# How an antibody Fv engages a TfoX N-terminal domain

The target is the TfoX N-terminal domain-containing protein from Rhodobacterales: MRTQADIRAILERLAEAEPDLTVKGKKTPYLAVNGNMFAFIDPEAALCLRFAEADRAALAAQFGVGPVMQYGAVMRGYVALPSAVISDDARLTELFARCVDRARALKPKPTER

The starting Fv, each chain numbered sequentially from its first residue: VH: EVQLVQSGPELKKPGASVKVSCKASGYRFKRYAINWVRQAPGQGLEWMGWILASFGKTTYADDFKGRFVFSLDTSVSTAYLQISSLKAEDTAVYYCERYSWLDNWGQGTLVTVSS VL: DIQVTQSPSSLSASVGDRVTITCITSTDKLNYTNWYQQKPGKVPKLLISGATTLQPGVPSRFSGSGSGTDFTLTISSLQPEDVATYYCLQTINNLSTFGQGTKVEIK

Predicted complex (target, then binder):
Amino acid sequence: MRTQADIRAILERLAEAEPDLTVKGKKTPYLAVNGNMFAFIDPEAALCLRFAEADRAALAAQFGVGPVMQYGAVMRGYVALPSAVISDDARLTELFARCVDRARALKPKPTER
Amino acid sequence: EVQLVQSGPELKKPGASVKVSCKASGYRFKRYAINWVRQAPGQGLEWMGWILASFGKTTYADDFKGRFVFSLDTSVSTAYLQISSLKAEDTAVYYCERYSWLDNWGQGTLVTVSS
Amino acid sequence: DIQVTQSPSSLSASVGDRVTITCITSTDKLNYTNWYQQKPGKVPKLLISGATTLQPGVPSRFSGSGSGTDFTLTISSLQPEDVATYYCLQTINNLSTFGQGTKVEIK
């Protein structure tokens, strides 16, 4: 079973393939670009990635997962990746690239978590 | 516009080696694995394995462990397939393909091994 | 290695017919399933990724379904330009396996 530190190390390796991405946060490690968060690791070591809604819906159905929640709120656009997906390196890096491309296309906004 | 451009056809004798190149453009090379796929004349597609720069990882299908070696040169965004100790049954078209949601295949490289 | 059984090996159908092609995998884990079309002398073309996602520019008569071990490619109304060989690709745990292919012909 992977710990939050194990998942953080994976997210850092994914970020190394991208310009200007550095994993931030202590309790909730995350990535953002232009002020738009697109990845985080929850307290139970789930890696959550943000997609366009059509992609989110398709992936959630494929994985058999429900909405991502933080502090009782639905985290719009996020999908929690199953352990089997995280273990498949080519699929993981492809999913990451997809969420990065979506995030880079968004309008910049003031820095916020 | 993503492109994968492969080196030209090769005619080899049994026992020789060949190195097929696959030059990628139009995307960040390290983001995606490069699959290698073989198709012998009149036969179906065979997945040979993949190579992924961002994790420094290479995976081979069982039938391709040994004489088949994948490598990368990230400075020129190029993947390579090297086949040593060529046999007649290695005669095939060899494709590189970017592993992604979006379709990107090289044009294929015919390697012919004849005595 | 993943074992994949694609059926049928070939089929012949009339223009307008509904065609179904199936791939069955040896594992019931999360499989990432793609469907490819290959016309003679051409490179393969991705039709559907992730079992159900239709690729840009692919006609809507193509669809994919399935989960677990059973996956299906459907052509709702076969057209003359659909004559080709179709392959599924199953991926899990860093390994992939193509089905053996299904040759589709017009009667």
């Amino acid at each position: 079973m992977r710990t939050q530190a194990d998942i953080r190390a994976i997210l850092e390796r994914l970020a190394e393939a991208e310009p200007d991405l550095t994993v931030k946060g202590k309790k909730t490690p995350y990535l953002a670009v232009n002020g738009n968060m697109f990845a985080f690791i929850d307290p139970e070591a789930a890696l959550c990635l943000r997609f366009a809604e059509a992609d989110r819906a398709a992936l959630a159905a494929q994985f058999g997962v429900g909405p991502v929640m933080q502090y009782g709120a639905v985290m719009r656009g996020y999908v929690a990746l199953p352990s089997a997906v995280i273990s498949d390196d080519a699929r993981l890096t492809e999913l990451f690239a997809r969420c990065v491309d979506r995030a880079r296309a968004l309008k910049p906004k003031p820095t916020e978590r | 516009e993503v492109q994968l451009v492969q080196s030209g056809p090769e005619l080899k004798k049994p026992g020789a080696s060949v190195k097929v190149s696959c030059k990628a453009s139009g995307y960040r090379f390290k983001r995606y694995a490069i699959n290698w796929v073989r198709q012998a004349p009149g036969q179906g597609l065979e997945w040979m394995g993949w190579i992924l720069a961002s994790f420094g990882k290479t995976t081979y299908a069982d039938d391709f462990k040994g004489r088949f070696v994948f490598s990368l040169d990230t400075s020129v965004s190029t993947a390579y397939l090297q086949i040593s100790s060529l046999k007649a049954e290695d005669t095939a078209v060899y494709y590189c393909e970017r592993y992604s949601w979006l379709d990107n295949w090289g044009q294929g490289t015919l390697v012919t091994v004849s005595s | 290695d993943i074992q994949v059984t694609q059926s049928p090996s070939s089929l012949s159908a009339s223009v307008g017919d509904r065609v179904t092609i199936t791939c069955i995998t040896s594992t019931d884990k999360l499989n990432y399933t793609n469907w490819y079309q290959q016309k003679p002398g051409k490179v393969p073309k991705l039709l559907i990724s992730g079992a159900t996602t239709l690729q840009p520019g692919v006609p809507s008569r193509f669809s994919g379904s399935g989960s677990g071990t059973d996956f299906t490619l459907t052509i709702s109304s076969l057209q003359p330009e659909d004559v080709a060989t179709y392959y599924c690709l199953q991926t899990i745990n860093n390994l992939s396996t193509f089905g053996q292919g299904t040759k589709v012909e017009i009667k």

Every effect on binding described here comes from a computed score of the modelled interface, not from an experiment.

## CDR-H1 and CDR-H2 across from VL

The first mutant, compared with the starting design as the reference, carries three substitutions: R to E at position 28 and L to K at position 52 in VH, and Y to N at position 32 in VL. In the reference, VH R28 rests against target P19, VH L52 against D89 and T93, and VL Y32 against R91. In this mutant, target binding is predicted to be greatly diminished, and the reference stands. The model settles on no reliable placement for the new side chains, so the contacts cannot say which change matters. Trading a greasy leucine for a charged lysine is one plausible cost.

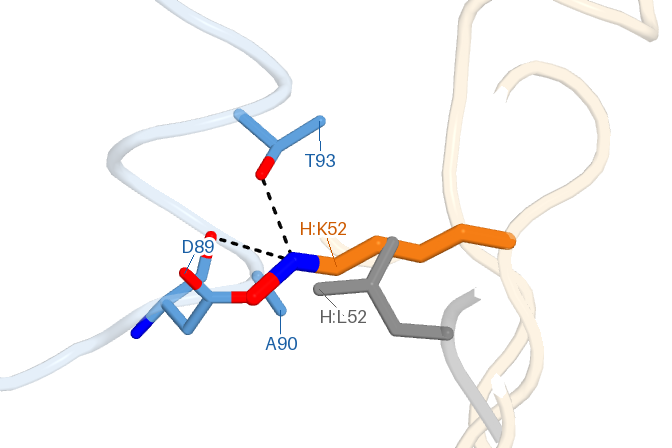
VH L52K beside target residues D89, A90 and T93, with the old side chain in gray, the new one in orange and the target's residues in blue. Throughout, dashed lines are the polar contacts of just the one model drawn; some don't hold up in repeat predictions, and the text doesn't count them.

The next mutant combines Y to E at position 32 and W to N at position 50 in VH with Y to W at position 32 and N to D at position 94 in VL. VH Y32 packs against target E94 and A97, and VH W50 against A90. VL Y32 covers R91, while VL N94 hydrogen-bonds to D89 and to the backbone of S87 and D89. Together these substitutions are predicted to weaken binding to the target severely, so the reference is kept. Again no trustworthy arrangement emerges. Two of the new side chains are acidic and replace residues that sat against acidic ones, so charge repulsion probably contributes.

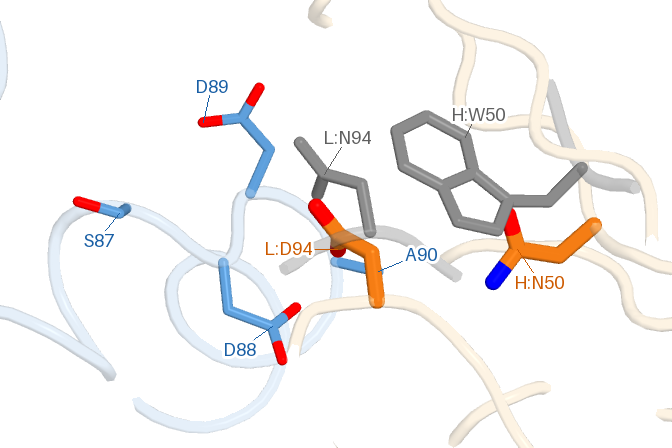
VL N94D and VH W50N near target residues S87, D88, D89 and A90.

## The acidic edge facing CDR-H1

Here R becomes Y at VH position 31, and VL takes N to Y at position 31, G to T at position 50 and N to Y at position 93. VH R31 forms salt bridges with target E18 and D101 and packs on A97, though it also lies near the like-charged R104. The three VL residues make only passing contact with Q62, S87 or D88. Relative to the reference, modelled binding deteriorates, and the mutant is dropped. VH Y31 now packs on A17, E18 and A97 and hydrogen-bonds to the A17 backbone, while VH R28 picks up a salt bridge with D101. The likely weakness is that tyrosine has no positive charge to offer E18.

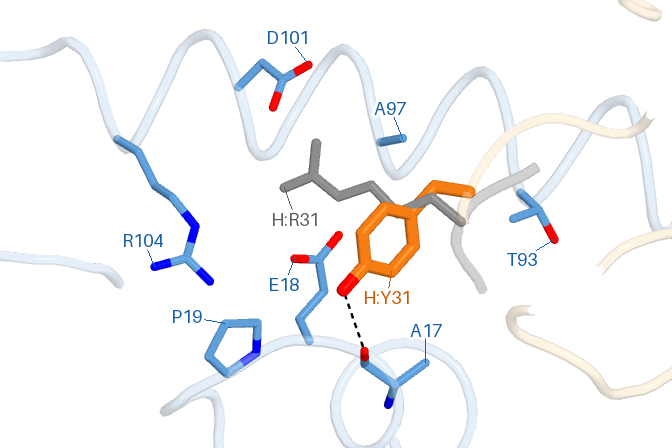
VH R31Y among target residues A17, E18, P19, T93, A97, D101 and R104.

Three substitutions follow: K to I at position 30 and Y to K at position 32 in VH, and L to F at position 30 in VL. VH K30 has no lasting partner, VH Y32 packs on target E94 and A97, and VL L30 sits on P82. With these changes, the binder is expected to hold on to the target more loosely than the reference does, and nothing is carried forward. VH I30 gains A17, and VL F30 spreads over F63, P82 and A84. VH K32, however, only grazes T93 and A97, so losing the aromatic ring there may outweigh those gains.

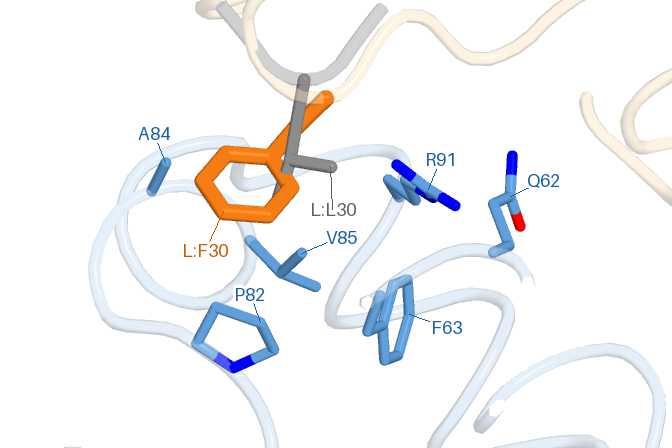
VL L30F near target residues Q62, F63, P82, A84, V85 and R91.

## The tip of CDR-H2 and the centre of CDR-H3

A lone substitution comes next, S to V at VH position 54, where the serine makes slight contact with target A17 and T93. In this mutant, predicted target binding is enhanced, and it becomes the new reference. V54 packs on T93, and its backbone hydrogen-bonds to R13. A greasy side chain probably suits this spot better than a small polar one, and with no other change present the credit belongs to position 54.

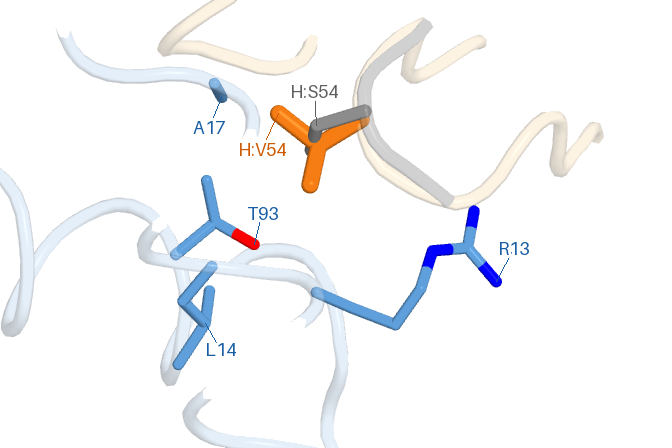
VH S54V beside target residues R13, L14, A17 and T93.

On that background, K changes to I at position 30 and W to S at position 101 in VH, and I to G at position 92 in VL. VH K30 still lacks a steady contact, VH W101 packs on target E94 and R98 with a backbone hydrogen bond to E94, and VL I92 brushes D88. The combination is predicted to strengthen binding to the target, and all three substitutions enter the reference. VH I30 now packs on A17, a sensible greasy match. VH S101 gives up the packing but keeps the backbone bond and adds a side-chain hydrogen bond to E94. Which change helps most remains open.

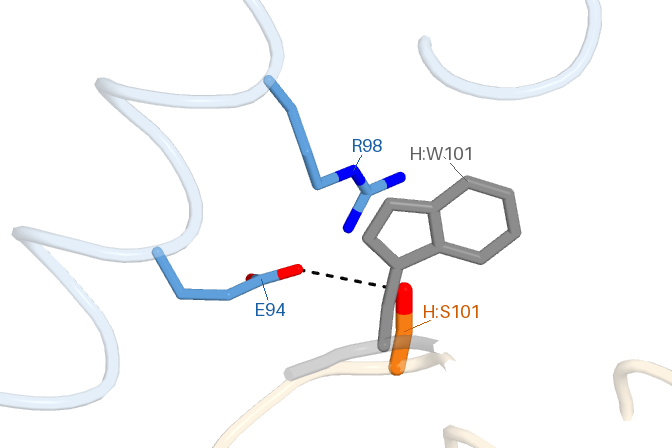
VH W101S beside target residues E94 and R98.

The following mutant changes F to Y at position 55, K to N at position 57 and Y to W at position 99 in VH, plus L to F at position 30 in VL. In the reference, VH F55 packs on target R13, L14, D89 and L92, VH K57 forms a salt bridge with D89, VH Y99 covers A90, R91 and E94, and VL L30 meets F63. Relative to the reference, computed binding deteriorates sharply, and the mutant is set aside. VH Y55 loses L14 and L92, and VH N57 keeps only a hydrogen bond to D89. Asparagine carries no charge to pair with that aspartate, a likely part of the loss.

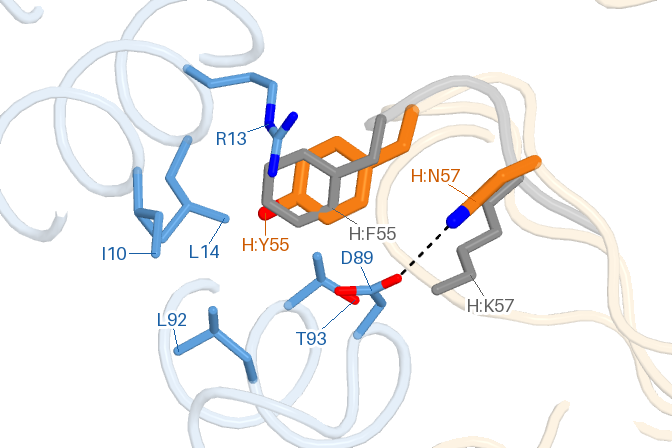
VH F55Y and K57N among target residues I10, R13, L14, D89, L92 and T93.

## The VL edge and its neighbours

N to Y at VL position 31 is tested alone; the asparagine has no steady target contact. After it, the binder is predicted to hold on to the target about as tightly as the reference does, and the reference is unchanged. The tyrosine merely skims target Q62 and R91, which fits the small effect.

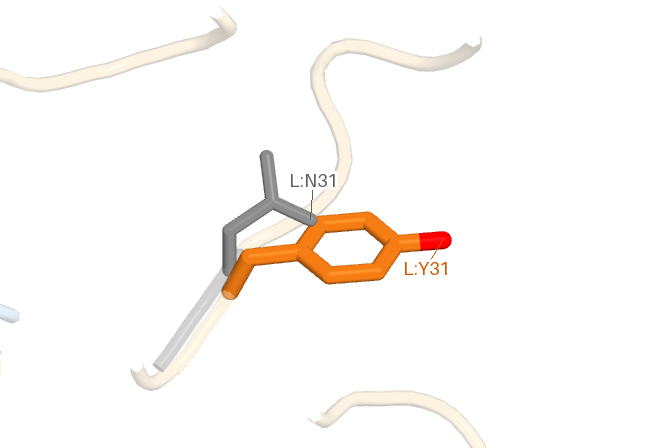
VL N31Y, with no target residue close enough to be drawn.

In the next mutant, R goes to Q at position 31 and L to H at position 52 in VH, and Y to Q at position 32 in VL. VH R31 bridges target E18 and D101, VH L52 packs on D89 and T93, and VL Y32 covers Q62 and R91. Modelled target binding is strongly diminished, and the reference stays. VH Q31 hydrogen-bonds to E18 and VL Q32 to R91, but VH H52 has only fleeting contacts. Neutral glutamine cannot replace the arginine's charge pairing, which probably hurts, although the three effects cannot be separated.

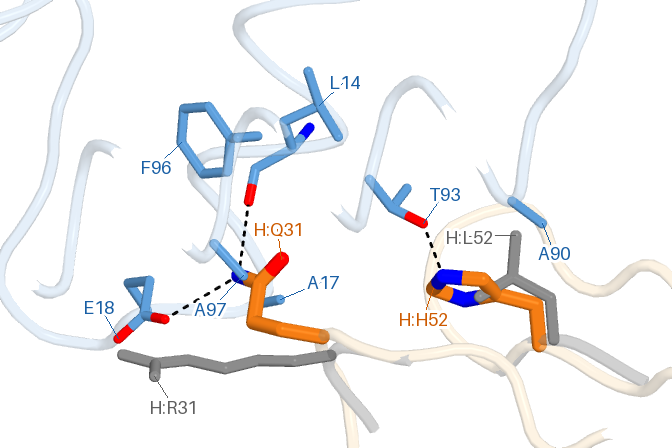
VH R31Q and L52H near target residues L14, A17, E18, A90, T93, F96 and A97.

Four substitutions come together next: Y to W at position 32 and S to R at position 100 in VH, with T to V at position 53 and N to R at position 94 in VL. VH Y32 packs on target E94 and A97, VH S100 and VL T53 touch the target only lightly, and VL N94 hydrogen-bonds to D89. As a set, they are predicted to weaken binding to the target greatly, and none is retained. VH W32 preserves the old packing. VH R100 pairs with E94 but crowds the like-charged R91, a probable penalty, and VL R94 loses the bonds to D89.

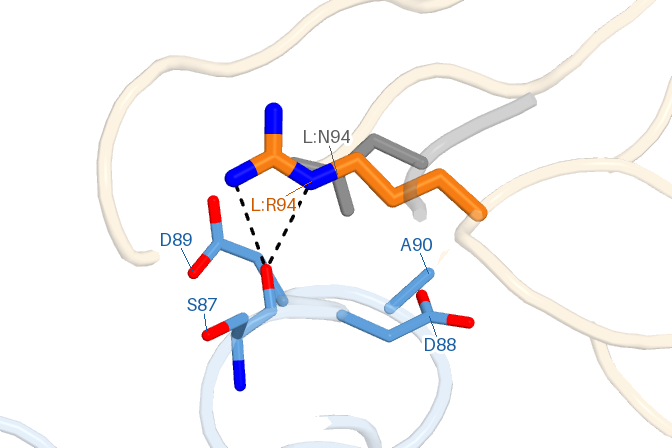
VL N94R near target residues S87, D88, D89 and A90.

L to F at VL position 95 is another single change, at a residue without a steady target contact. Relative to the reference, predicted binding persists essentially unchanged, and the phenylalanine is not adopted. It finds no steady contact either, consistent with a position away from the interface.

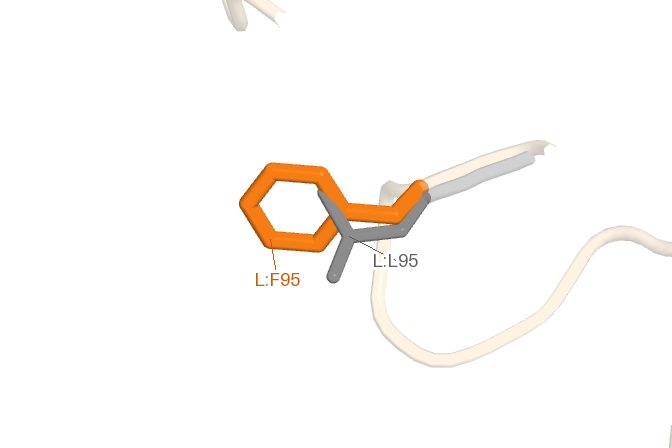
VL L95F, with no target residue close enough to be drawn.

Now R changes to L at position 28 and W to A at position 50 in VH, and Y to E at position 32 in VL. VH R28 hydrogen-bonds to the A17 backbone, VH W50 packs on target A90, and VL Y32 covers Q62 and R91. After these changes, the binder is modelled as holding on to the target about as tightly as the reference does, so the reference remains. VH L28 makes only light contact and VH A50 none that lasts. VL E32 forms a salt bridge with R91, and that opposite-charge pairing may offset the losses.

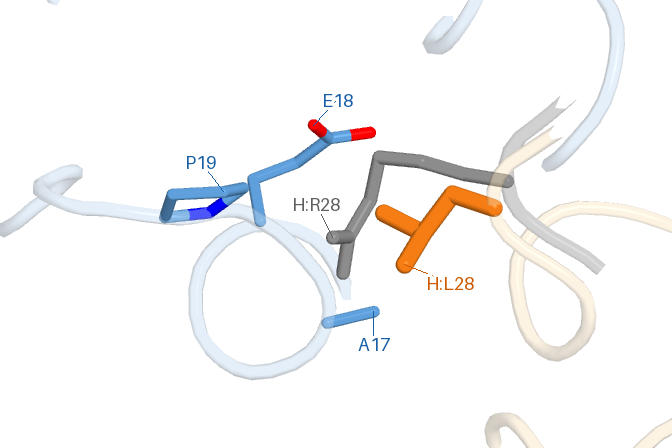
VH R28L near target residues A17, E18 and P19.

T to S at VL position 52 replaces a residue that does not steadily meet the target. In this mutant, computed target binding is preserved, and the reference carries on as before. The serine is equally remote, so a neutral result is unsurprising.

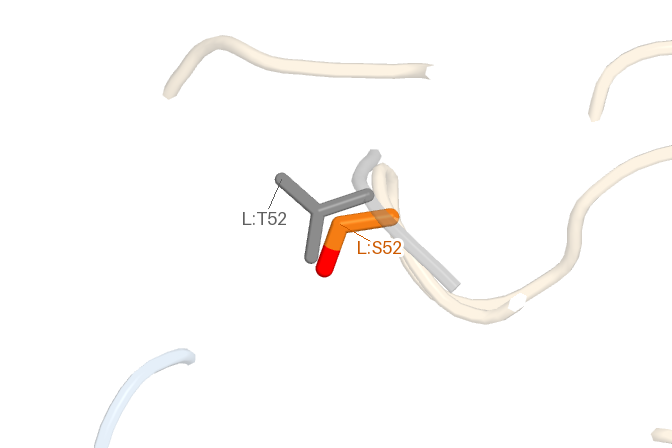
VL T52S, with no target residue close enough to be drawn.

## The ridge around A90, R91 and E94

Four VH substitutions arrive at once: R to G at position 28, Y to Q at position 32, K to R at position 57 and Y to D at position 99. R28 bonds to the target's A17 backbone, Y32 packs on E94 and A97, K57 bridges D89, and Y99 covers A90, R91 and E94. Together they are expected to weaken binding to the target markedly, and the reference holds. R57 keeps the salt bridge, but Q32 and D99 make only faint contacts. Replacing two aromatic rings with smaller polar groups, one of them acidic and near E94, is the likeliest burden.

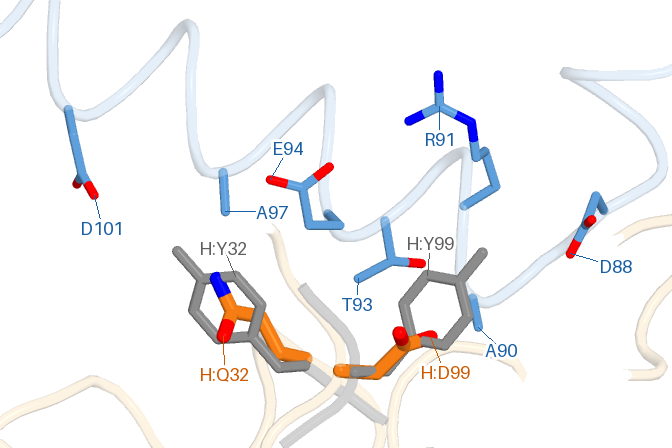
VH Y99D and Y32Q among target residues D88, A90, R91, T93, E94, A97 and D101.

The next mutant pairs Y to W at VH position 99 with three VL changes: Y to Q at position 32, T to S at position 91 and N to F at position 94. VH Y99 covers target A90, R91 and E94, VL Y32 meets Q62 and R91, VL T91 grazes D88, and VL N94 hydrogen-bonds to D89. Relative to the reference, modelled binding deteriorates badly, and the changes are discarded. VH W99 keeps its predecessor's contacts. VL F94 packs on S87 and D88, but its side chain cannot hydrogen-bond to D89, a plausible source of loss.

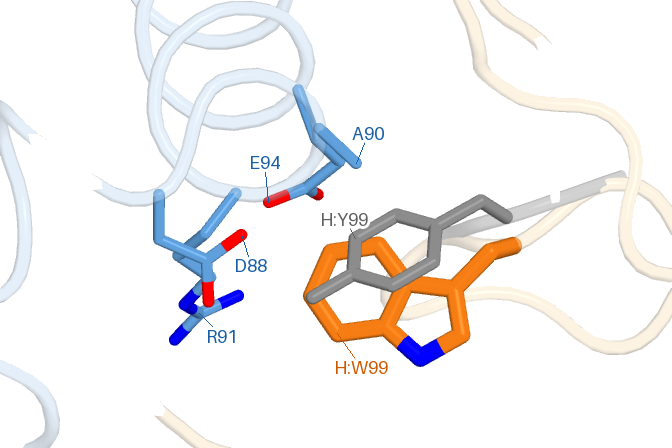
VH Y99W near target residues D88, A90, R91 and E94.

Then F becomes L at position 29 and S becomes R at position 101 in VH, while VL takes N to Y at position 31 and N to G at position 93. VH F29 and VL N31 have no steady target contact, VH S101 hydrogen-bonds to E94 through both backbone and side chain, and VL N93 makes a backbone bond to D88. After these substitutions, the binder is predicted to hold on to the target more tightly than the reference does, and all four are carried forward. VH R101 retains the backbone bond to E94 and packs on R98 despite their like charges. VH V54 also reaches A17, a greasy contact that may help, but the contacts do not clearly explain the gain.

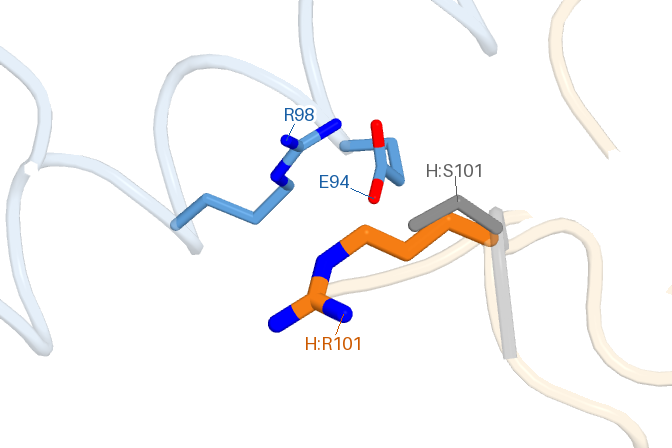
VH S101R beside target residues E94 and R98.

Finally, G goes to D at VL position 50, where the glycine's backbone hydrogen-bonds to target Q62. In this mutant, predicted target binding is preserved, and the reference keeps its glycine. D50 maintains that bond and adds a salt bridge with R98, as opposite charges allow; why this brings no net gain is unclear.

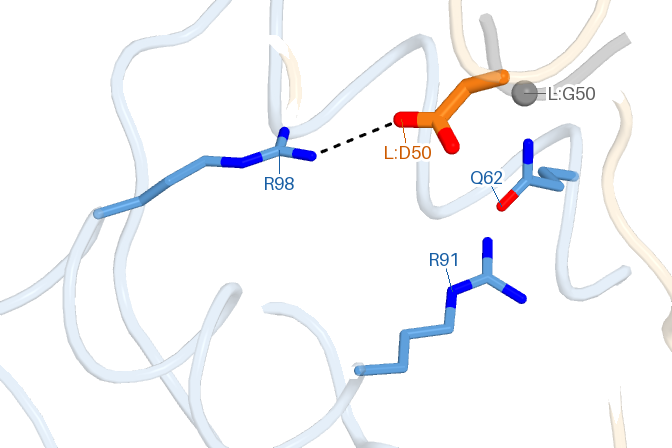
VL G50D near target residues Q62, R91 and R98.

## The assembled interface

The overall best is therefore the mutant that introduced VH R101, predicted to bind far better than the starting design: VH: EVQLVQSGPELKKPGASVKVSCKASGYRLIRYAINWVRQAPGQGLEWMGWILAVFGKTTYADDFKGRFVFSLDTSVSTAYLQISSLKAEDTAVYYCERYSRLDNWGQGTLVTVSS VL: DIQVTQSPSSLSASVGDRVTITCITSTDKLYYTNWYQQKPGKVPKLLISGATTLQPGVPSRFSGSGSGTDFTLTISSLQPEDVATYYCLQTGGNLSTFGQGTKVEIK

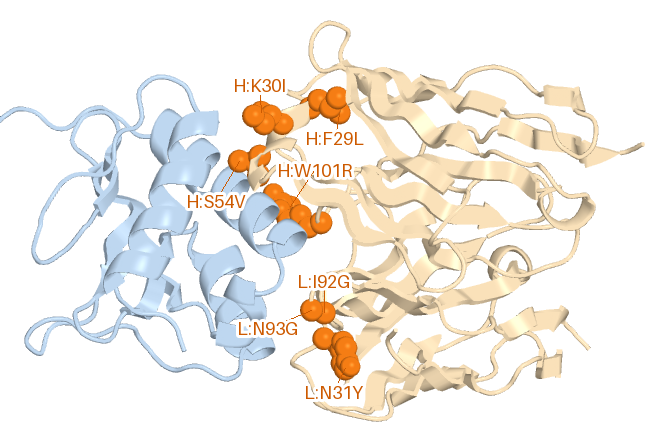
The whole final complex, with the target in pale blue, the binder in pale orange and side chains that differ from the start as orange spheres.

## What this target wants from a binder

The predictions favor a basic residue at VH position 31, facing E18 and D101; tyrosine and glutamine there appear only in weaker mutants. Greasy side chains suit VH positions 30, 52 and 54, against A17, T93 and neighbouring residues, with the clearest evidence at 54, where valine was tested alone. Aromatic residues belong at VH 32, 55 and 99, and tyrosine looks safer than tryptophan at 32 and 99, though every test there was mixed with other changes. A lysine at VH 57 answers D89.

At VH 101, the backbone bond to E94 survives tryptophan, serine and arginine, so the side chain has latitude. VH 28 and 50 also seem forgiving, since leucine and alanine there belong to a mutant that holds level. In VL, asparagine at 94 serves D89 best among the residues tried, while position 32 can apparently meet R91 with either tyrosine or glutamate. VL 31, 50, 52 and 95 tolerate single changes with little predicted effect.

What to avoid, with the caution that combined edits demand, is acidic side chains facing D88, D89 or E94, extra positive charge crowding R91, and the loss of greasy or aromatic packing along the helix from A90 to A97.